Interviewer: The target is SycN, a type III secretion chaperone from Bordetella: MNTADRALHQFGQDIGIEGLAFGPSGSASLALSNGRRLGVECVAGAALVHLAQRVERDAASVLLAAWKRAHGQRGSAASIQTSLWSEGSEDWIVAQTRLPERSLDAAALRLAVLGLTNWLDRLEA

The starting design is an 84-residue minibinder: MRESLEDFVRRLLEEMAPFFTVDVERAIDALRRVMSSGGRIRRARIWLFDERRNTWLLLNIVFEPDGDGGFRLIRIWRETFPAQ

Modelled complex:
């Protein structure tokens, strides 16, 4: 079991999810009780952590608000990337951050998810 | 998404234009050229310049034909590159 597998498994246990693991494509996803979706994807040298939220209003306005906010940000919040993903008839605003593999553990995942959660919460305010 | 992909992108670029240097009509013409290209999954790239931060912003738009002669968005995101 590599570093990313251990981190994800422990993170799952910390939040009450048994056996959270990467699938064959190197990704894992989780539907949260608030309707958001959490995803973790292994890439070379890093894990990409994203939190997606269904857009219930004009998608262009939401995306623009996210990018205007990011444009004004400093420090670690400026590293959060935002995108719009469309699946079927649904649009999702996606906030993403990158965790270097060398610092990847369950605590780093929890902090990343907290940061993404706070980002999306403030976007909807 | 109710509006056409072109209308969506135009509106987004017009809202970004006060903050970035972009020729909206030239960018839309580039999008149309990608819409006329072959293949199912298509990717348009639109460059904007952020004079305040002295950085280039690359807007990425991935889309596909919708079966009705139009196009539907798959993903849209941005990348930033510092200028020299």
């Amino acid at each position: 079991m590599n570093t990313a597998d251990r981190a994800l498994h422990q993170f799952g246990q910390d939040i009450g999810i048994e056996g959270l693991a990467f699938g064959p494509s190197g990704s894992a996803s989780l539907a949260l009780s608030n309707g958001r979706r959490l995803g973790v994807e292994c890439v070379a040298g890093a894990a990409l952590v994203h939190l997606a939220q269904r857009v219930e209003r004009d998608a262009a306005s939401v995306l623009l608000a996210a990018w205007k906010r990011a444009h004004g940000q400093r420090g670690s919040a400026a590293s959060i990337q935002t995108s719009l993903w469309s699946e079927g008839s649904e649009d999702w605003i996606v906030a993403q951050t990158r965790l270097p593999e060398r610092s990847l553990d369950a605590a780093a995942l929890r902090l990343a998810v907290l940061g993404l959660t706070n980002w999306l919460d403030r976007l909807e305010a | 998404m109710r509006e056409s992909l072109e209308d969506f992108v135009r509106r987004l670029l017009e809202e970004m234009a006060p903050f970035f240097t972009v020729d909206v009509e030239r960018a839309i013409d580039a999008l149309r050229r990608v819409m006329s290209s072959g293949g199912r999954i298509r990717r348009a790239r639109i460059w904007l310049f952020d004079e305040r931060r002295n950085t280039w912003l690359l807007l990425n738009i991935v889309f596909e034909p919708d079966g009705d002669g139009g196009f539907r968005l798959i993903r849209i995101w941005r990348e930033t590159f510092p200028a020299q």

Where do they meet?

Designer: The binder's first helix lies against a helical patch of the target that includes Ala60, Leu64 and Trp67. Its third strand pairs backbone to backbone with target Leu84 and Ser86, while binder Asp50 and Arg53 hydrogen-bond to target His71. Every structure and outcome here is computed, and none comes from measurement.

Interviewer: Each binder mutant is compared with the reference, the best design so far. What does threonine 21 to glutamate do?

Designer: Predicted binding is essentially unchanged, so the start remains the reference. Neither side chain makes lasting contact with the target from this loop.

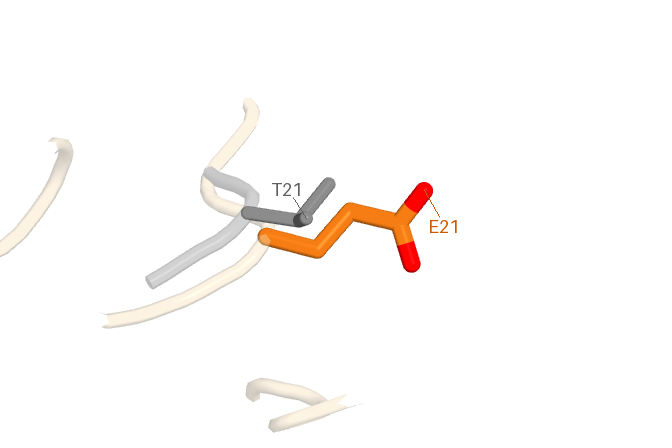
Threonine 21 to glutamate, old side chain gray and new orange, with no target residue (blue in close-ups) near enough to draw. Throughout, dashed lines are the polar contacts of just the one model drawn; some don't hold up in repeat predictions, and the text doesn't count them.

Interviewer: And arginine 53 to tyrosine?

Designer: It ranks about level and is not kept. This loop residue loses its hydrogen bond to the backbone of target His71 but rests against His71 and Arg74, while binder Arg52 gains a hydrogen bond to His71. The changes may cancel out.

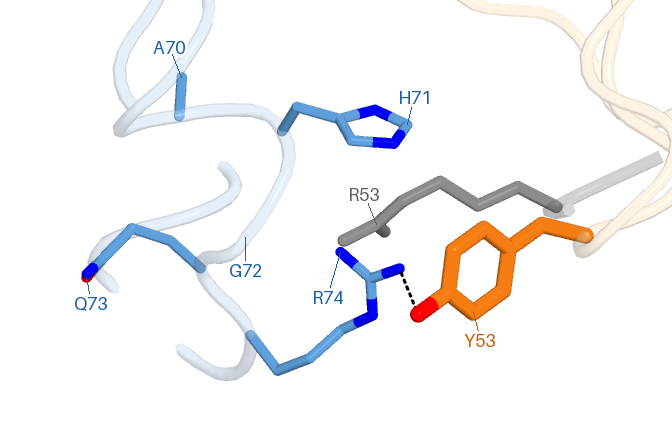
Arginine 53 to tyrosine, beside target His71 and Arg74.

Interviewer: What if that edit comes with glutamate 15 to aspartate?

Designer: Computed binding again holds steady, and the reference stays. The shorter acid on the first helix still reaches target Leu64, and binder Tyr53 and Asp50 lie against target His71.

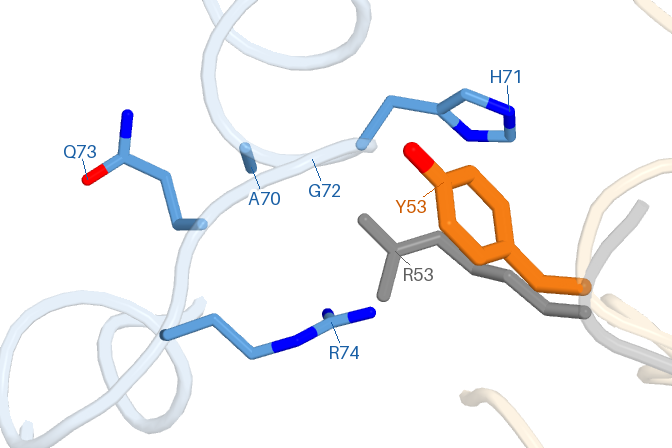
Arginine 53 to tyrosine in this mutant, with target Ala70 through Arg74.

Interviewer: How about leucine 12 to tyrosine, arginine 53 to serine and isoleucine 76 to valine?

Designer: This mutant is predicted to bind worse and is dropped. It has no reliable placement, so its contacts are unknown. Binder Leu12 and Ile76 both meet target Trp67 in the reference, so disturbed hydrophobic packing is plausible, but no edit can be singled out.

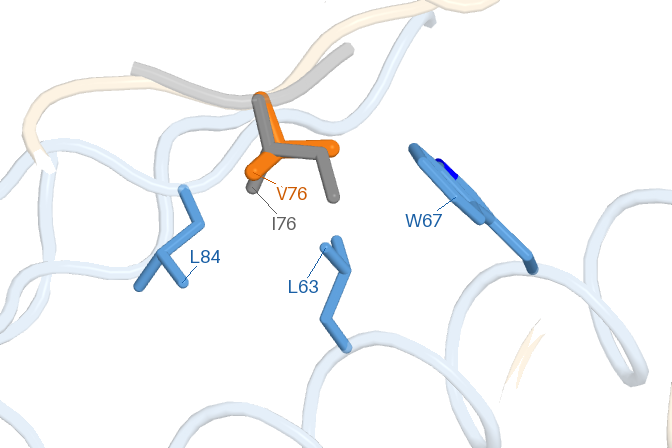
Isoleucine 76 to valine, with target Leu63, Trp67 and Leu84.

Interviewer: Glutamate 3 to aspartate, arginine 52 to glutamine and isoleucine 74 to methionine?

Designer: The ranking hardly moves, and none is kept. Binder position 3 no longer sits near the like charge of target Asp58, and the glutamine only grazes target His71. Binder position 74 bonds to target Ser86 through its backbone, which methionine also does.

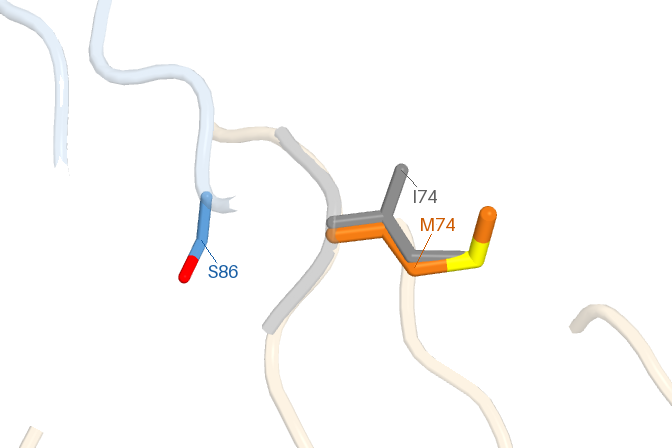
Isoleucine 74 to methionine, beside target Ser86.

Interviewer: What about phenylalanine 19 to leucine, arginine 53 to tyrosine and arginine 78 to tyrosine?

Designer: Computed binding goes up, making this the reference. The leucine keeps contact with target Lys68, and binder Tyr78, on the third strand, with target Trp67. Binder Tyr53 and Thr55 now reach target Arg74, and binder Trp77 meets target Gln81. An aromatic ring may suit Trp67 better than arginine does, though that edit is not isolated.

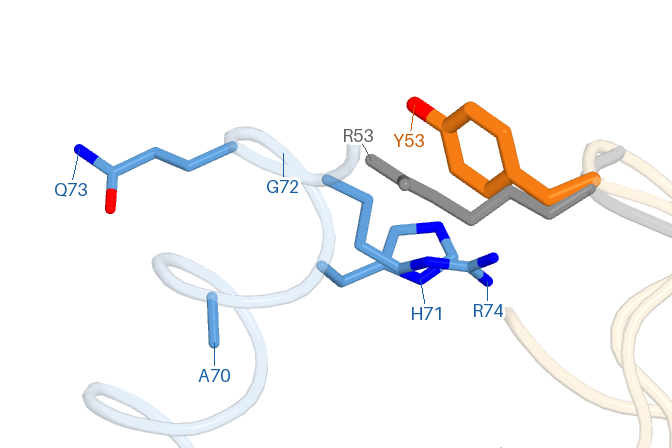
Arginine 53 to tyrosine, near target His71 and Arg74.

Interviewer: Leucine 12 to phenylalanine, aspartate 50 to asparagine and leucine 73 to phenylalanine?

Designer: Predicted binding is reduced, so the reference stands. Both rings keep the leucines' partners, but binder Ile76 loses target Trp67, and the asparagine lacks the aspartate's hydrogen bond to target His71. Crowding, the missing bond or both could be responsible.

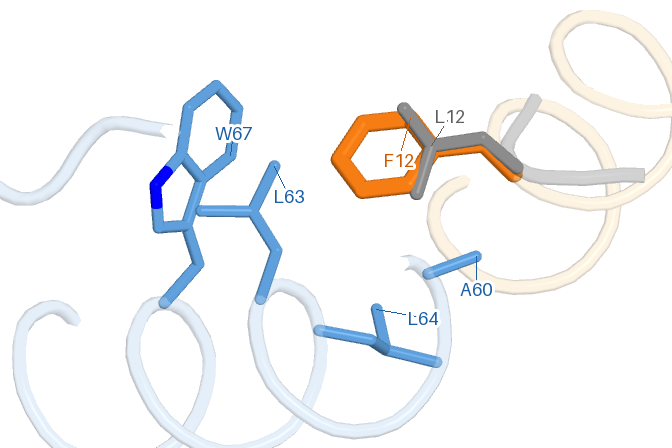
Leucine 12 to phenylalanine, among target Ala60, Leu63, Leu64 and Trp67.

Interviewer: And arginine 11 to lysine, leucine 59 to alanine and isoleucine 76 to valine?

Designer: That mutant ranks lower and is set aside. Lysine preserves the salt bridge to target Asp58. However, the alanine on the second strand scarcely reaches target Trp67, and the valine keeps its backbone bond to target Leu84 without the packing. The smaller side chains probably leave this hydrophobic surface underfilled.

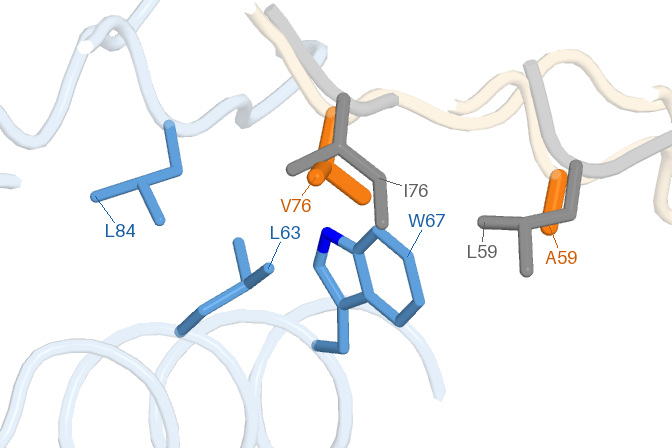
Isoleucine 76 to valine and leucine 59 to alanine, with target Leu63, Trp67 and Leu84.

Interviewer: What does leucine 12 to isoleucine do alone?

Designer: It is predicted to boost binding and is carried forward. This helix position shifts from target Leu63, Leu64 and Trp67 to Ala60 and Leu64, while binder Leu19 leaves target Lys68. The different branching may fit better, but the contacts do not explain the gain.

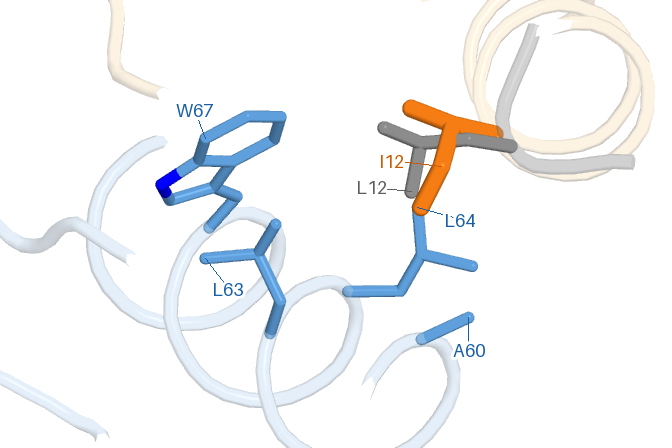
Leucine 12 to isoleucine, among target Ala60, Leu63, Leu64 and Trp67.

Interviewer: Phenylalanine 20 to tyrosine, serine 36 to glutamine and threonine 55 to glutamate?

Designer: Predicted binding is improved, and all three join the reference. The glutamate, on the second strand, forms a salt bridge with target Arg74 where threonine has no lasting contact. That charge pairing is a plausible but unproven cause. Either ring at binder position 20 touches target His71, and position 36 stays off the interface.

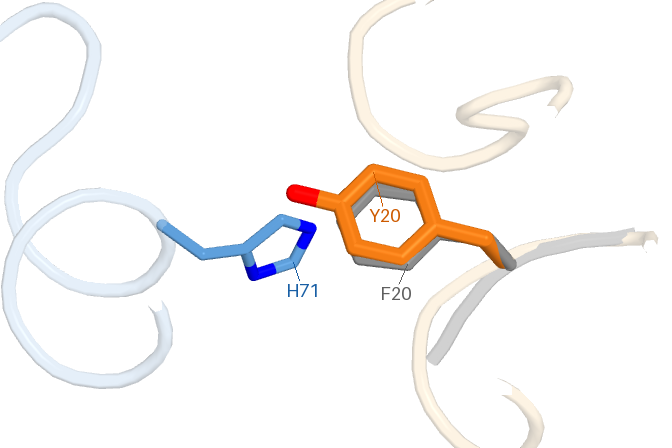
Phenylalanine 20 to tyrosine, beside target His71.

Interviewer: How does glutamate 15 to aspartate fare by itself?

Designer: Computed binding goes down, so glutamate stays. In this reference it touches target Leu64 and forms a salt bridge with target Lys68. Aspartate, one carbon shorter, keeps only the Leu64 contact. The starting design lacks that bridge, which may be why the edit is tolerated there alongside binder Tyr53.

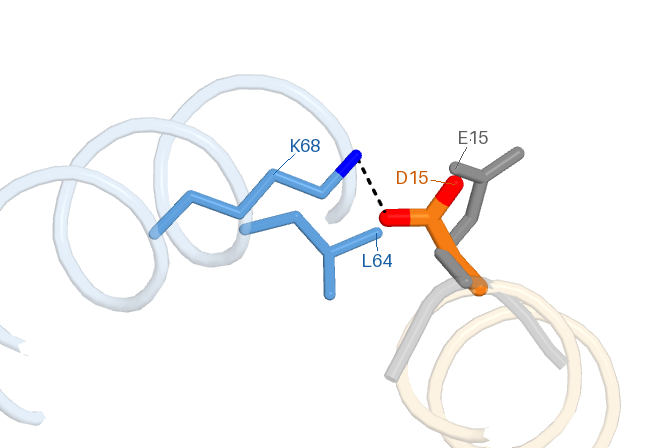
Glutamate 15 to aspartate, with target Leu64 and Lys68.

Interviewer: Arginine 11 to isoleucine with arginine 52 to glutamate?

Designer: This mutant ranks higher and becomes the reference. It gives up the salt bridge to target Asp58 for light contact with target Ala60 and Leu64, while binder position 52 still only brushes target His71. Elsewhere, binder Met1 gains a backbone hydrogen bond to target Asp91, and binder Phe8 meets target Ala59. The helix may settle differently, but the edited residues' own contacts offer little explanation.

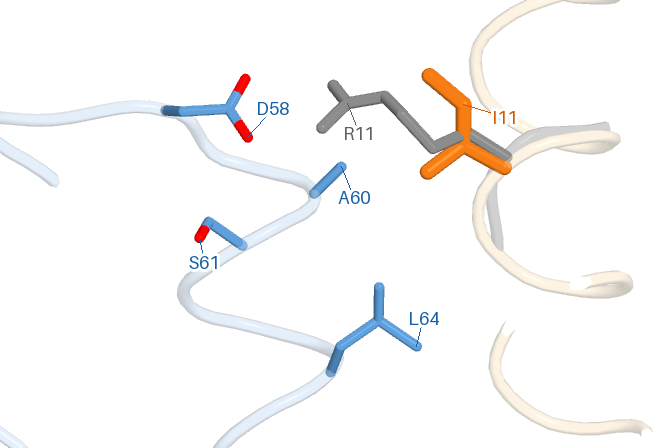
Arginine 11 to isoleucine, near target Asp58, Ala60, Ser61 and Leu64.

Interviewer: What about tyrosine 78 to glutamine?

Designer: The edit is predicted to diminish binding and is not adopted. Glutamine still touches target Trp67, but the backbone hydrogen bond to target Gln81 disappears. The ring may help seat this end of the strand.

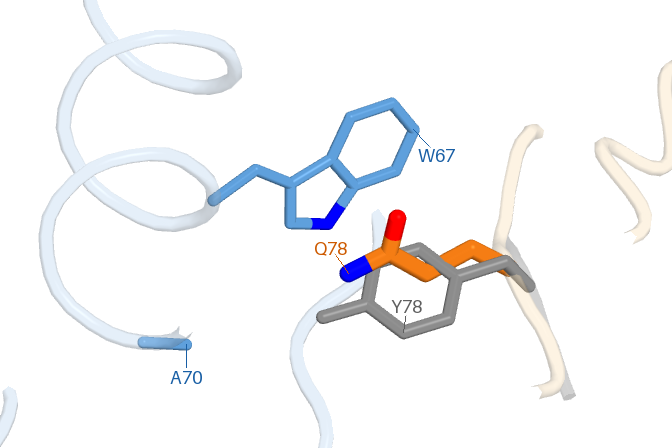
Tyrosine 78 to glutamine, with target Trp67 and Ala70.

Interviewer: Leucine 19 to isoleucine, tyrosine 20 to aspartate and leucine 73 to aspartate?

Designer: The mutant ranks far lower and is discarded. It cannot be placed on the target with confidence. In the reference, binder Leu19 and Tyr20 lie against target His71, and binder Leu73 against target Leu84. Putting charges into such packed positions is probably costly, since they must shed water.

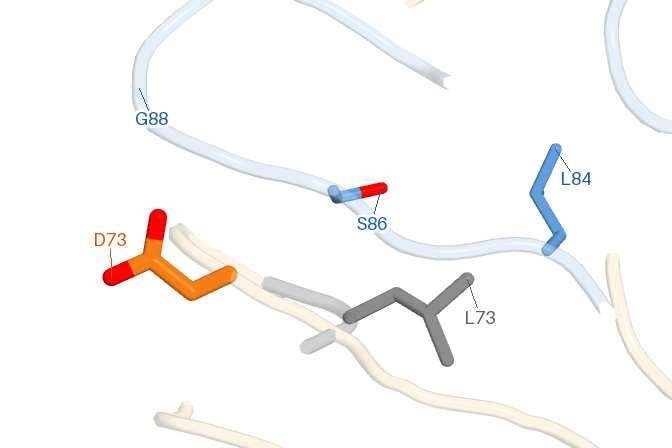
Leucine 73 to aspartate, laid onto the reference's pose, with target Leu84, Ser86 and Gly88.

Interviewer: And methionine 1 to aspartate, valine 34 to alanine and tyrosine 78 to leucine?

Designer: Predicted binding is reduced, and the reference holds. The backbone hydrogen bonds from binder positions 1 and 78 to target Asp91 and Gln81 vanish, although leucine still meets target Trp67. Binder position 34 is off the interface either way. This fits a preference for tyrosine at 78 without isolating it.

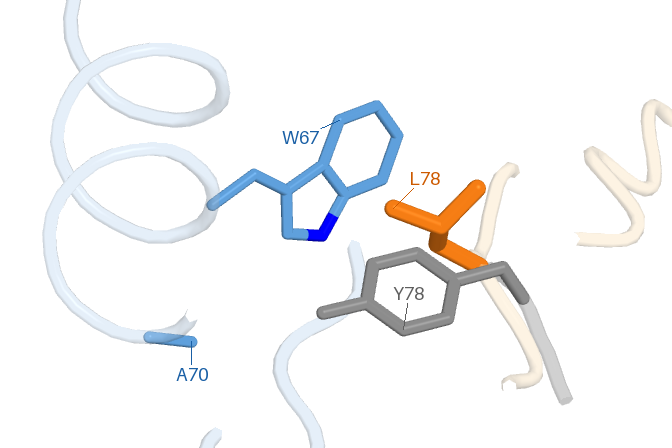
Tyrosine 78 to leucine, beside target Trp67 and Ala70.

Interviewer: Glutamate 15 to glutamine, methionine 16 to glutamine and glutamate 55 to lysine?

Designer: Computed binding goes down sharply, so none is kept. The glutamates' salt bridges to target Lys68 and Arg74 are lost, and polar glutamine only skims target Trp67 where methionine rests against it. Binder Glu52 picks up a bridge to Arg74, apparently without making up the loss.

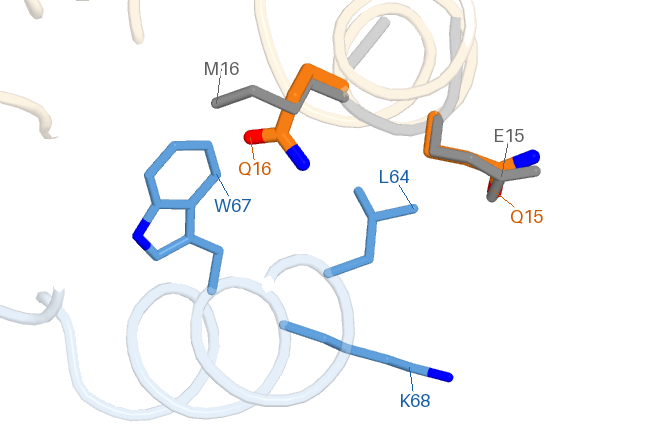
Glutamate 15 and methionine 16 each to glutamine, with target Leu64, Trp67 and Lys68.

Interviewer: How about glutamate 15 to leucine, arginine 75 to leucine and glutamate 79 to methionine?

Designer: This mutant is predicted to bind far worse and is dropped. Binder Leu15 touches target Ala60 in place of Leu64 and Lys68, and its helix neighbours Ile12 and Leu19 lose target Leu64 and His71 respectively. Binder position 75 keeps target Trp85, and 79 has no lasting partner. I suspect the lost salt bridge and altered helix packing, though the other edits may contribute.

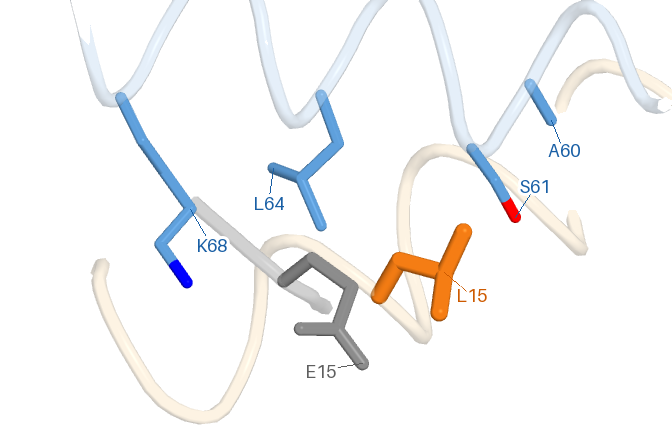
Glutamate 15 to leucine, near target Ala60, Ser61, Leu64 and Lys68.

Interviewer: Which design is best overall?

Designer: The current reference, which carries Ile11, Ile12, Leu19, Tyr20, Gln36, Glu52, Tyr53, Glu55 and Tyr78. It ranks far higher than the start, and its interface is predicted with confidence. Its sequence is: MRESLEDFVRIILEEMAPLYTVDVERAIDALRRVMQSGGRIRRARIWLFDEEYNEWLLLNIVFEPDGDGGFRLIRIWYETFPAQ

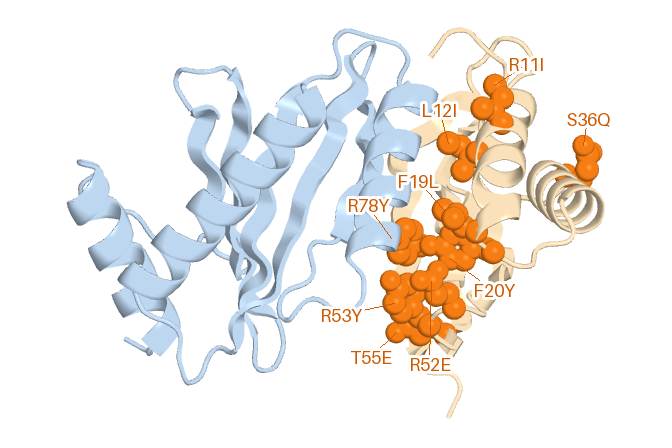
The final complex, target pale blue and binder pale orange, with side chains that differ from the start as orange spheres.

Interviewer: So what does this target want from a binder?

Designer: The predictions favor well-fitted hydrophobic cover over target Ala60, Leu63, Leu64, Trp67 and Leu84, supplied by binder Phe8, Ile12, Met16, Leu59, Leu73, Ile76 and Tyr78. Single edits support isoleucine over leucine at 12 and tyrosine over glutamine at 78. Alongside, the backbone at binder positions 74 and 76 pairs with target Ser86 and Leu84.

They also favor acids facing the target's positive charges: glutamate at binder position 15, long enough to reach Lys68, and, less certainly, glutamate at 55 opposite Arg74. Target His71 takes a hydrogen bond from binder Asp50 and is flanked by binder Leu19, Tyr20 and Tyr53. A salt bridge to target Asp58 appears dispensable.

Mostly on the evidence of combined edits, the predictions argue against large rings at binder position 12, smaller side chains at 59 and 76, glutamine at 16, aspartate at 20 and 73, and removing the acids at 15, 50 and 55.